Researcher: The target is a gamma-glutamylcyclotransferase AIG2-like domain-containing protein from Actinomycetes, possibly a single domain of it, and the binder is a 65-residue minibinder.

Target sequence: MEHLFSYGTLRLASVQRGTFGAELPTRDDALPGFRLGMLTITDPHVIALSGSDQHPILEATDDPTDRVAGSVLDLTPEQLAAADAYEVADYVRVAVTLASGTPAWVYVAAR

Starting design: METPLEREAREFLIEFFREHPQDDEDRAFEEALAAFKAKKGGTLSAEEKRVAIRTIRFLISVLFL

The predicted pose of the binder on its target:
């Protein structure tokens, strides 16, 4: 099994069904050494819809007391490949150790 | 560079959420995907599904986060 940490929409049962073909068990965890920073949205139609020009983005920090709460999904290799296929090209998957001690993957913006 | 399919999905789905305000993230995803599938004639190709899911996930993240 591969462990994938998600702070976002992959925690939703509907998204899991659309992405993986099944609901997946999840469990709470946290990602140390990261914070949710902000990316500025430039599409005026998205801004009008959301009421904000800000979108959270995961940012690494040098402070291990920084944490992002989220969930861990247990994936088969085939399901992990499916998750990769649905990420935009600007994201890469990196290895992390979660607050629980669990080794996991997380998607971060490509540097 | 946005492809024509990506633009089509973004424009349709932005309008979908504008016309159909949502208060539940799972319902929002399901209804948006169903609406786009109906727009495309009831079946999505693999590429259409990939573009739709990425677009809906982004819009939900800005609406509910």

How does this design sit on the target?

Modeller: Every structure and effect on binding here is a computational prediction, with nothing measured. The binder uses three helices. Helix 1 lies against the target's Asp43, His45, Val46 and Leu49, while helix 2 meets the stretch from target Leu12 to Arg17. Helix 3 runs from target Gly18 and Tyr86, past Thr9 and Glu87, to His55, and the binder's tail reaches target Pro56.

Researcher: Each trial alters the best binder so far, the incumbent, and is compared with it. The first is p.Asp26Val, in helix 2. What happens?

Modeller: Asp26 touches target Leu12 and hydrogen-bonds to Ser14 and the backbone of Ala13 and Ser14. Predicted affinity falls with valine, and the binder cannot be placed reliably. A likely reason is that a hydrocarbon side chain cannot accept those bonds.

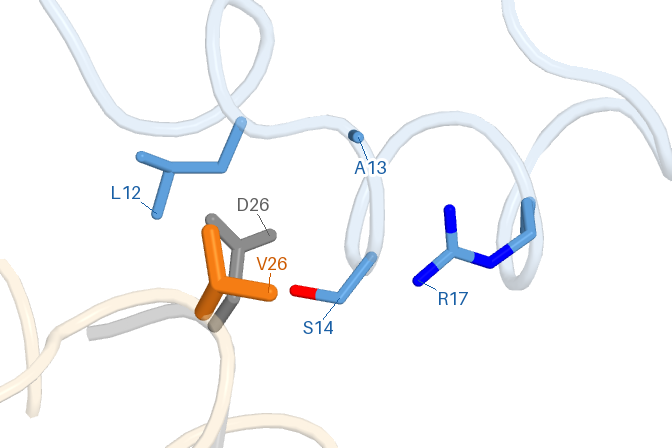
The p.Asp26Val site with target Leu12, Ala13, Ser14 and Arg17, showing the old side chain in gray, the new in orange and target residues in blue. Each close-up shows one of several predicted models, with close polar atoms joined by dashes; a bond that most other predictions lack is treated as absent in the text.

Researcher: What about p.Phe17Asn in helix 1 with p.Glu25Phe in helix 2?

Modeller: Phe17 rests against target Leu49, and Glu25 against target Leu12. The pair brings a large predicted loss and leaves the binding mode uncertain. Either substitution could be responsible, and the starting design remains the incumbent.

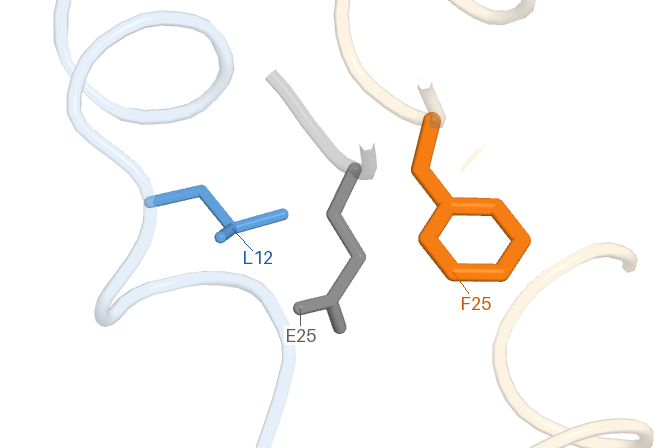
The p.Glu25Phe site beside target Leu12, with the variant superimposed on the earlier design's pose.

Researcher: And p.Glu25Gln with p.Phe58Trp?

Modeller: Glu25 touches target Leu12, while Phe58, in helix 3, lies against target Val46 and His55. Together the substitutions are predicted to stabilize the complex, and both are carried forward. Gln25 keeps Leu12 and Trp58 keeps His55, but its Val46 contact goes, as does the one between binder Val62 and target Ser50. These contacts do not explain the gain.

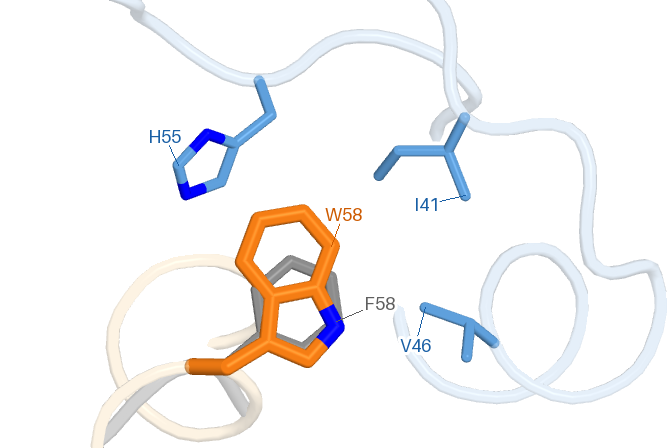
The p.Phe58Trp site with target Ile41, Val46 and His55.

Researcher: How does p.Ile60Tyr fare?

Modeller: Ile60, in helix 3, sits against target Thr9. Predicted affinity decreases sharply, and no dependable placement emerges. Perhaps the space that accommodates isoleucine is too tight for a long, rigid aromatic side chain.

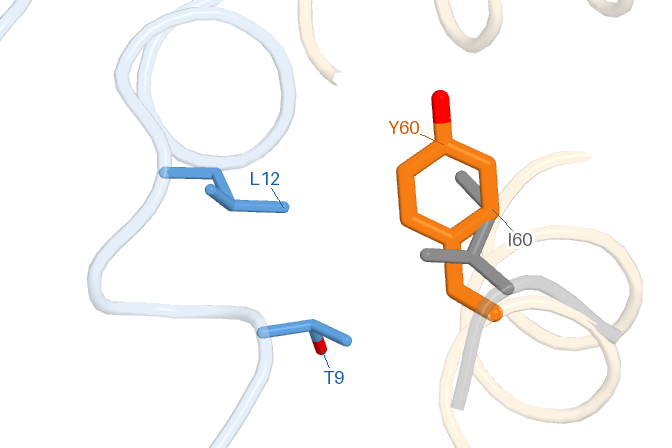
The p.Ile60Tyr site with target Thr9 and Leu12.

Researcher: What does p.Arg50Val do?

Modeller: In the incumbent, Arg50 leans on target Tyr86 from early in helix 3. Predicted affinity rises, so Val50 is kept. Valine touches the same tyrosine, which suggests that a compact nonpolar group is enough beside this ring, without arginine's charge or flexibility.

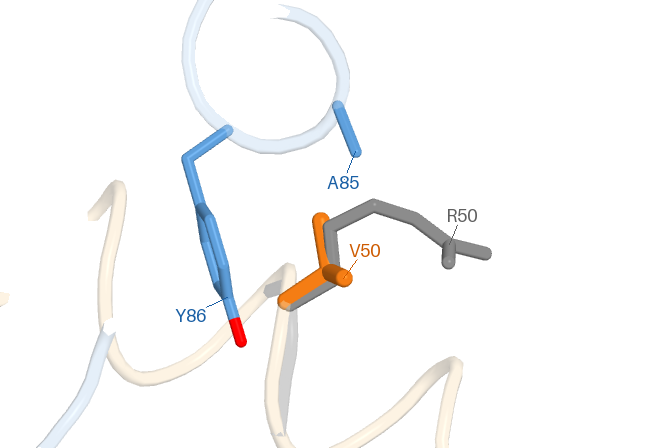
The p.Arg50Val site with target Ala85 and Tyr86.

Researcher: Back in helix 1, what about p.Phe17Ser?

Modeller: Phe17 contacts target Leu49. Predicted affinity is essentially unchanged, and the incumbent keeps phenylalanine. Serine still reaches Leu49, although binder Ile14 loses touch with target His45. The aromatic ring seems dispensable in this design.

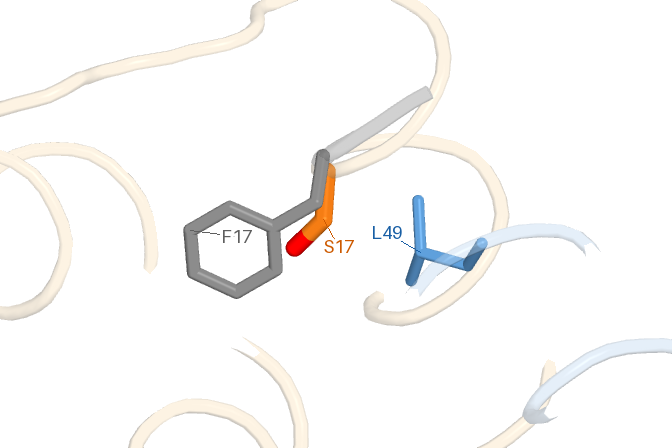
The p.Phe17Ser site beside target Leu49.

Researcher: Suppose p.Phe29Leu, p.Glu30His and p.Arg54Gly come together?

Modeller: In helix 2, Phe29 covers target Ser14 and Val15, while Glu30 touches Ser14 and forms a salt bridge with target Arg17. In helix 3, Arg54 lies along target Tyr86 and hydrogen-bonds to the backbone of Ala85 and Tyr86. The trio is predicted to destabilize the complex severely, and its arrangement becomes uncertain. Removing polar partners could matter, as could a smaller side chain at 29 or glycine's tendency to loosen helices, but the effects cannot be separated.

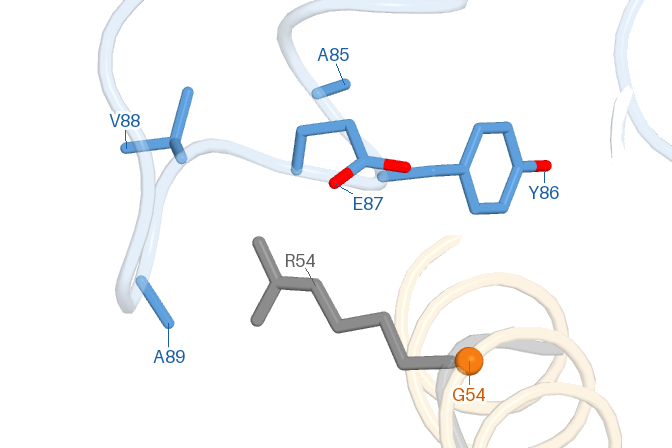
The p.Arg54Gly site with target Ala85 through Ala89, with the variant overlaid on the earlier design's pose.

Researcher: What follows from p.Arg57Ala?

Modeller: From the middle of helix 3, Arg57 hydrogen-bonds to target Thr9, contacts Leu10 and Val15, and pairs with the charge of Glu87. The result is a predicted loss. Alanine only grazes Thr9, and binder Lys49 loses its hydrogen bond to the backbone of target Gly18. This site probably rewards both arginine's reach and its positive charge.

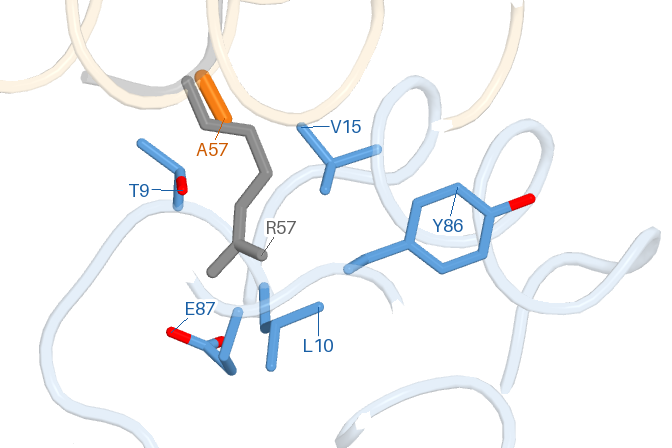
The p.Arg57Ala site with target Thr9, Leu10, Val15, Tyr86 and Glu87.

Researcher: And p.Glu30Asn alone?

Modeller: Glu30 has its contact with target Ser14 and its salt bridge to Arg17. Predicted affinity falls steeply. Asparagine, shorter and neutral, hardly reaches either residue, so the missing salt bridge is the likely cause.

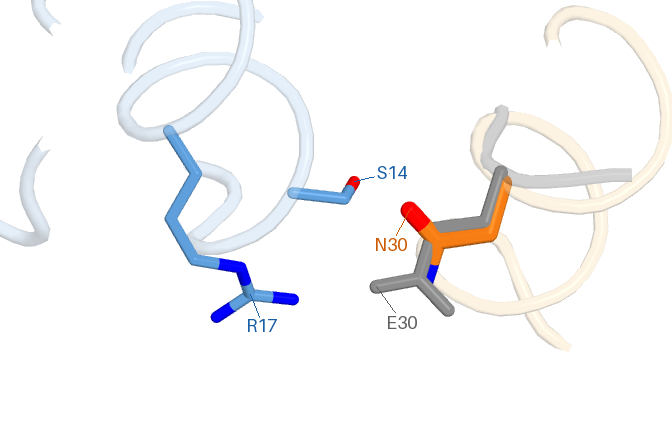
The p.Glu30Asn site with target Ser14 and Arg17.

Researcher: How about p.Arg57Leu with p.Leu63Ile?

Modeller: Arg57 engages target Thr9, Leu10, Val15 and Glu87, and Leu63, late in helix 3, meets target Leu49 and Ser50. There is a large predicted loss, with no trustworthy binding geometry. Leucine cannot supply arginine's polar bonds, which fits the alanine result, though the change at 63 may contribute.

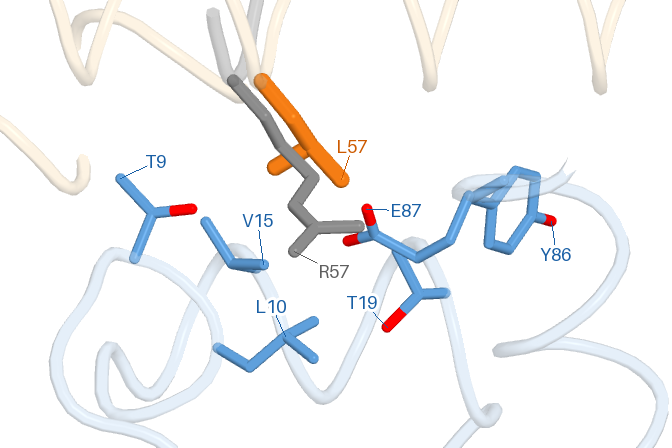
The p.Arg57Leu site with target Thr9, Leu10, Val15, Thr19, Tyr86 and Glu87.

Researcher: At the binder's tail, what does p.Leu65Gln do?

Modeller: Leu65 rests on target Pro56. Predicted affinity increases, and this variant becomes the incumbent. Gln65 retains the proline contact and adds a hydrogen bond to the backbone of target Gln54, while binder Arg54 gains contact with target Glu87. The new bond plausibly helps anchor the tail.

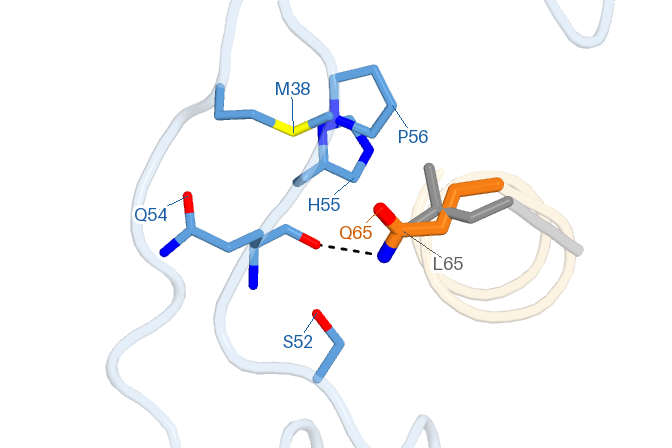
The p.Leu65Gln site with target Met38, Ser52, Gln54, His55 and Pro56.

Researcher: What comes of p.Lys37Ala, p.Trp58Phe and p.Leu63Tyr together?

Modeller: Lys37, in helix 2, has no persistent target contact. Trp58 now touches target Val46, and Leu63 touches target Leu49 and Ser50. The combination gives a predicted gain, and all three are carried forward. Ala37 stays off the interface, Phe58 keeps Val46, and Tyr63 just brushes Leu49.

Elsewhere, binder Ile14 gains target Leu49, binder Val62 trades target His55 for Val46 and Ser50, and binder Gln65 leaves target Pro56. The binder may settle better against the target helix bearing Val46, but no single substitution can take the credit.

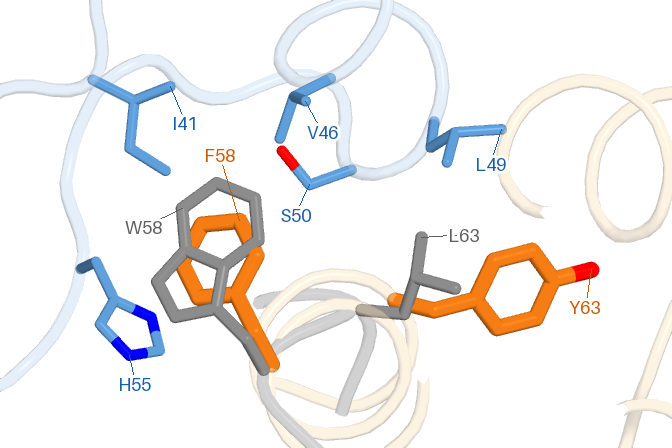
The p.Trp58Phe and p.Leu63Tyr sites with target Ile41, Val46, Leu49, Ser50 and His55.

Researcher: What about the helix 1 neighbours p.Phe17Leu and p.Arg18Glu?

Modeller: Phe17 lies against target Leu49, which binder Arg18 only skims. The pair is predicted to destabilize the complex greatly, leaving the binder's position unresolved. Since serine is tolerated at 17 in an earlier incumbent, the charge reversal at 18 is a suspect, though it is not isolated here.

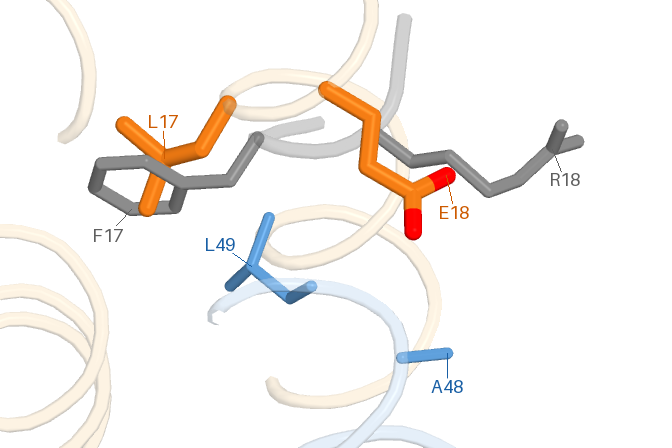
The p.Phe17Leu and p.Arg18Glu sites with target Ala48 and Leu49.

Researcher: And p.Glu31Ala?

Modeller: Glu31, in helix 2, makes no lasting contact with the target. Predicted affinity decreases sharply. Alanine makes none either, and binder Lys49 loses its contact with target Tyr86. That small change does not readily explain so large an effect.

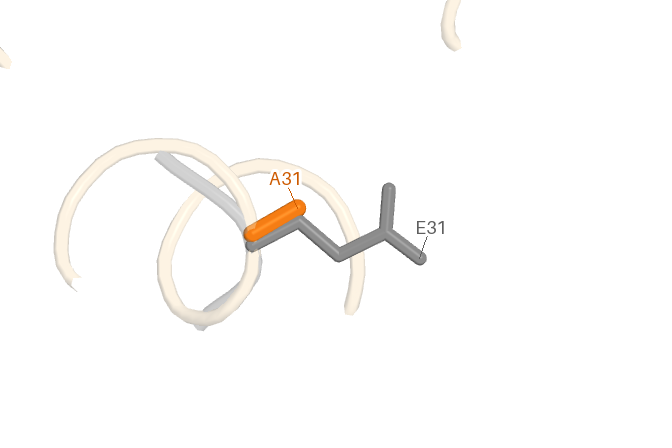
The p.Glu31Ala site, with no target residue near enough to be shown.

Researcher: How does p.Asp26Gln compare with the incumbent?

Modeller: Asp26 still touches target Leu12 and hydrogen-bonds to Ala13 and Ser14. Glutamine brings a large predicted loss, and the binder has no reliable placement. Aspartate probably caps the start of this target helix, where exposed backbone NH groups suit a short, negatively charged side chain. Polarity alone seems insufficient.

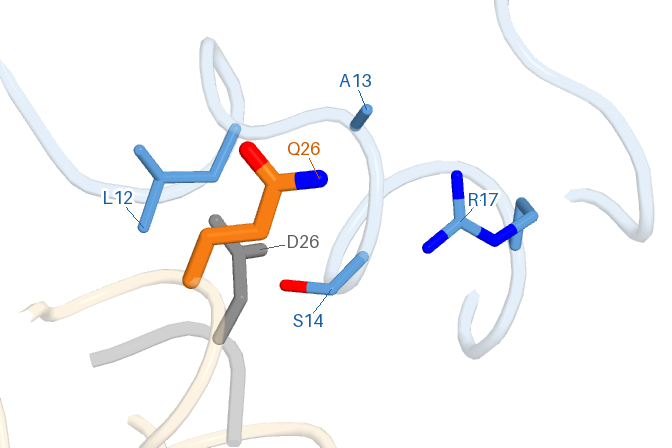
The p.Asp26Gln site with target Leu12, Ala13, Ser14 and Arg17.

Researcher: What happens with p.Ile14Phe?

Modeller: Ile14, in helix 1, nestles against target His45, Val46 and Leu49. Predicted affinity falls a long way, and the binding mode is uncertain. Both side chains are hydrophobic, so the ring's size or shape is the likelier problem.

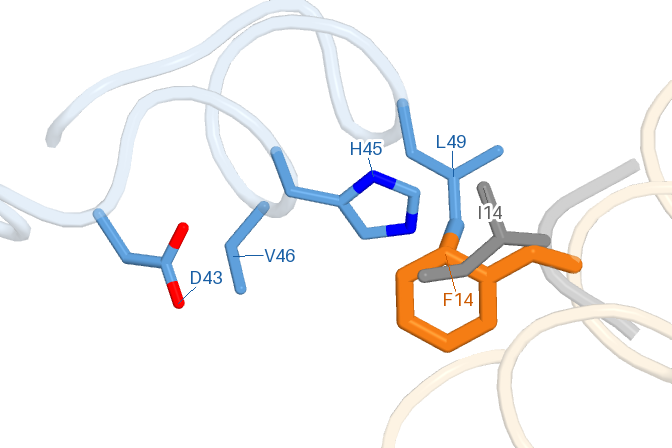
The p.Ile14Phe site with target Asp43, His45, Val46 and Leu49.

Researcher: And the combination of p.Ile14Val, p.Asp26Glu and p.Lys49Tyr?

Modeller: Ile14 meets target His45, Val46 and Leu49, and Asp26 holds target Leu12 through Ser14. Lys49, in helix 3, bonds to the backbone of target Gly18 and touches Tyr86. The predicted loss is large, with no well-defined complex. Glutamate keeps the charge at 26 but may overshoot the capping position, although either other substitution could also be responsible.

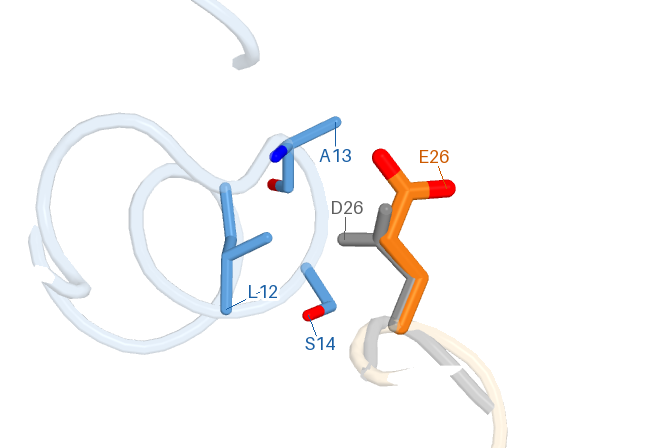
The p.Asp26Glu site with target Leu12, Ala13 and Ser14, with the variant superimposed on the earlier design's pose.

Researcher: What about p.Asp26Ser, p.Ile53Phe and p.Arg57Val?

Modeller: Asp26 bonds to target Ala13 and Ser14. In helix 3, Ile53 sits against target Gly18 and Tyr86, and Arg57 links target Thr9 and Glu87. These substitutions are predicted to destabilize the complex strongly, and no credible placement remains. Losing Asp26 and Arg57, each sensitive on its own, could account for that, so little can be said about Phe53.

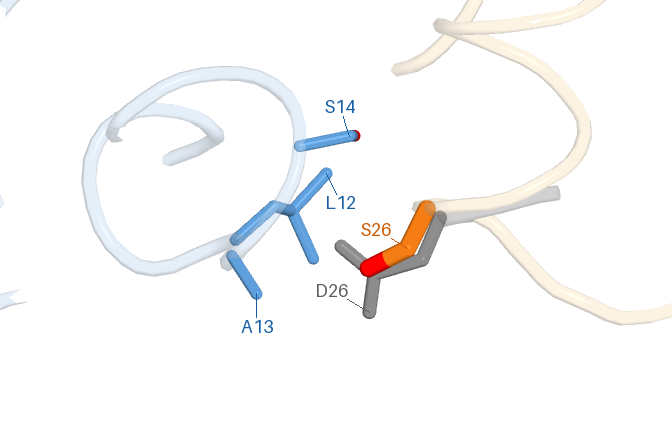
The p.Asp26Ser site with target Leu12, Ala13 and Ser14.

Researcher: What does p.Gln65Leu do in the present incumbent?

Modeller: Gln65 hydrogen-bonds to the backbone of target Gln54. Predicted affinity decreases, so glutamine stays. Leucine recovers the contact with target Pro56 but gives up the bond. Both directions of this exchange suggest that the polar contact is worth more.

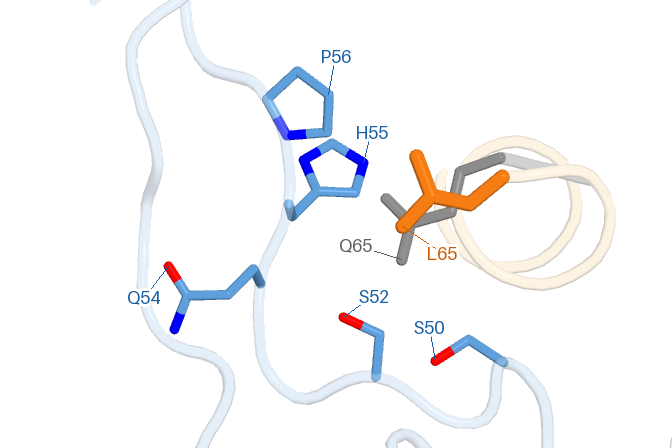
The p.Gln65Leu site with target Ser50, Ser52, Gln54, His55 and Pro56.

Researcher: Which design ranks highest overall?

Modeller: The one that differs from the start by p.Glu25Gln, p.Lys37Ala, p.Arg50Val, p.Leu63Tyr and p.Leu65Gln, with position 58 back at phenylalanine. It shows a large predicted gain over the starting design, and its interface is modelled with confidence.

Final design: METPLEREAREFLIEFFREHPQDDQDRAFEEALAAFAAKKGGTLSAEEKVVAIRTIRFLISVYFQ

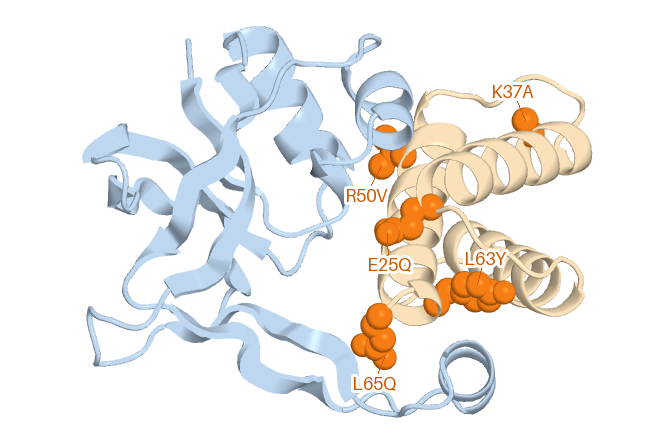
The whole final complex, with the target pale blue, the binder pale orange and side chains that differ from the start as orange spheres.

Researcher: So what does this target want from a binder?

Modeller: The predictions favor three charged anchors on the binder: Asp26 at the backbone of target Ala13 and Ser14, Glu30 opposite target Arg17, and Arg57 reaching target Thr9 and Glu87. Around them, they favor aliphatic side chains, with Ile14 against target Val46 and Leu49, Val50 on target Tyr86 and Ile60 near target Thr9. At the tail, they prefer a glutamine that bonds to the backbone of target Gln54.

Binder Arg10 also pairs with target Asp43, Lys49 and Arg54 bond to the target's backbone, and Ser61 bonds to target His55. Binder Phe29, Ile53, Phe58 and Val62 add nonpolar contact, but no trial isolates any of these supporting residues.

The predictions argue against shortening or neutralizing the anchors and against aromatic bulk at binder positions 14 and 60. They also favor keeping Glu31, even though it has no steady contact with the target.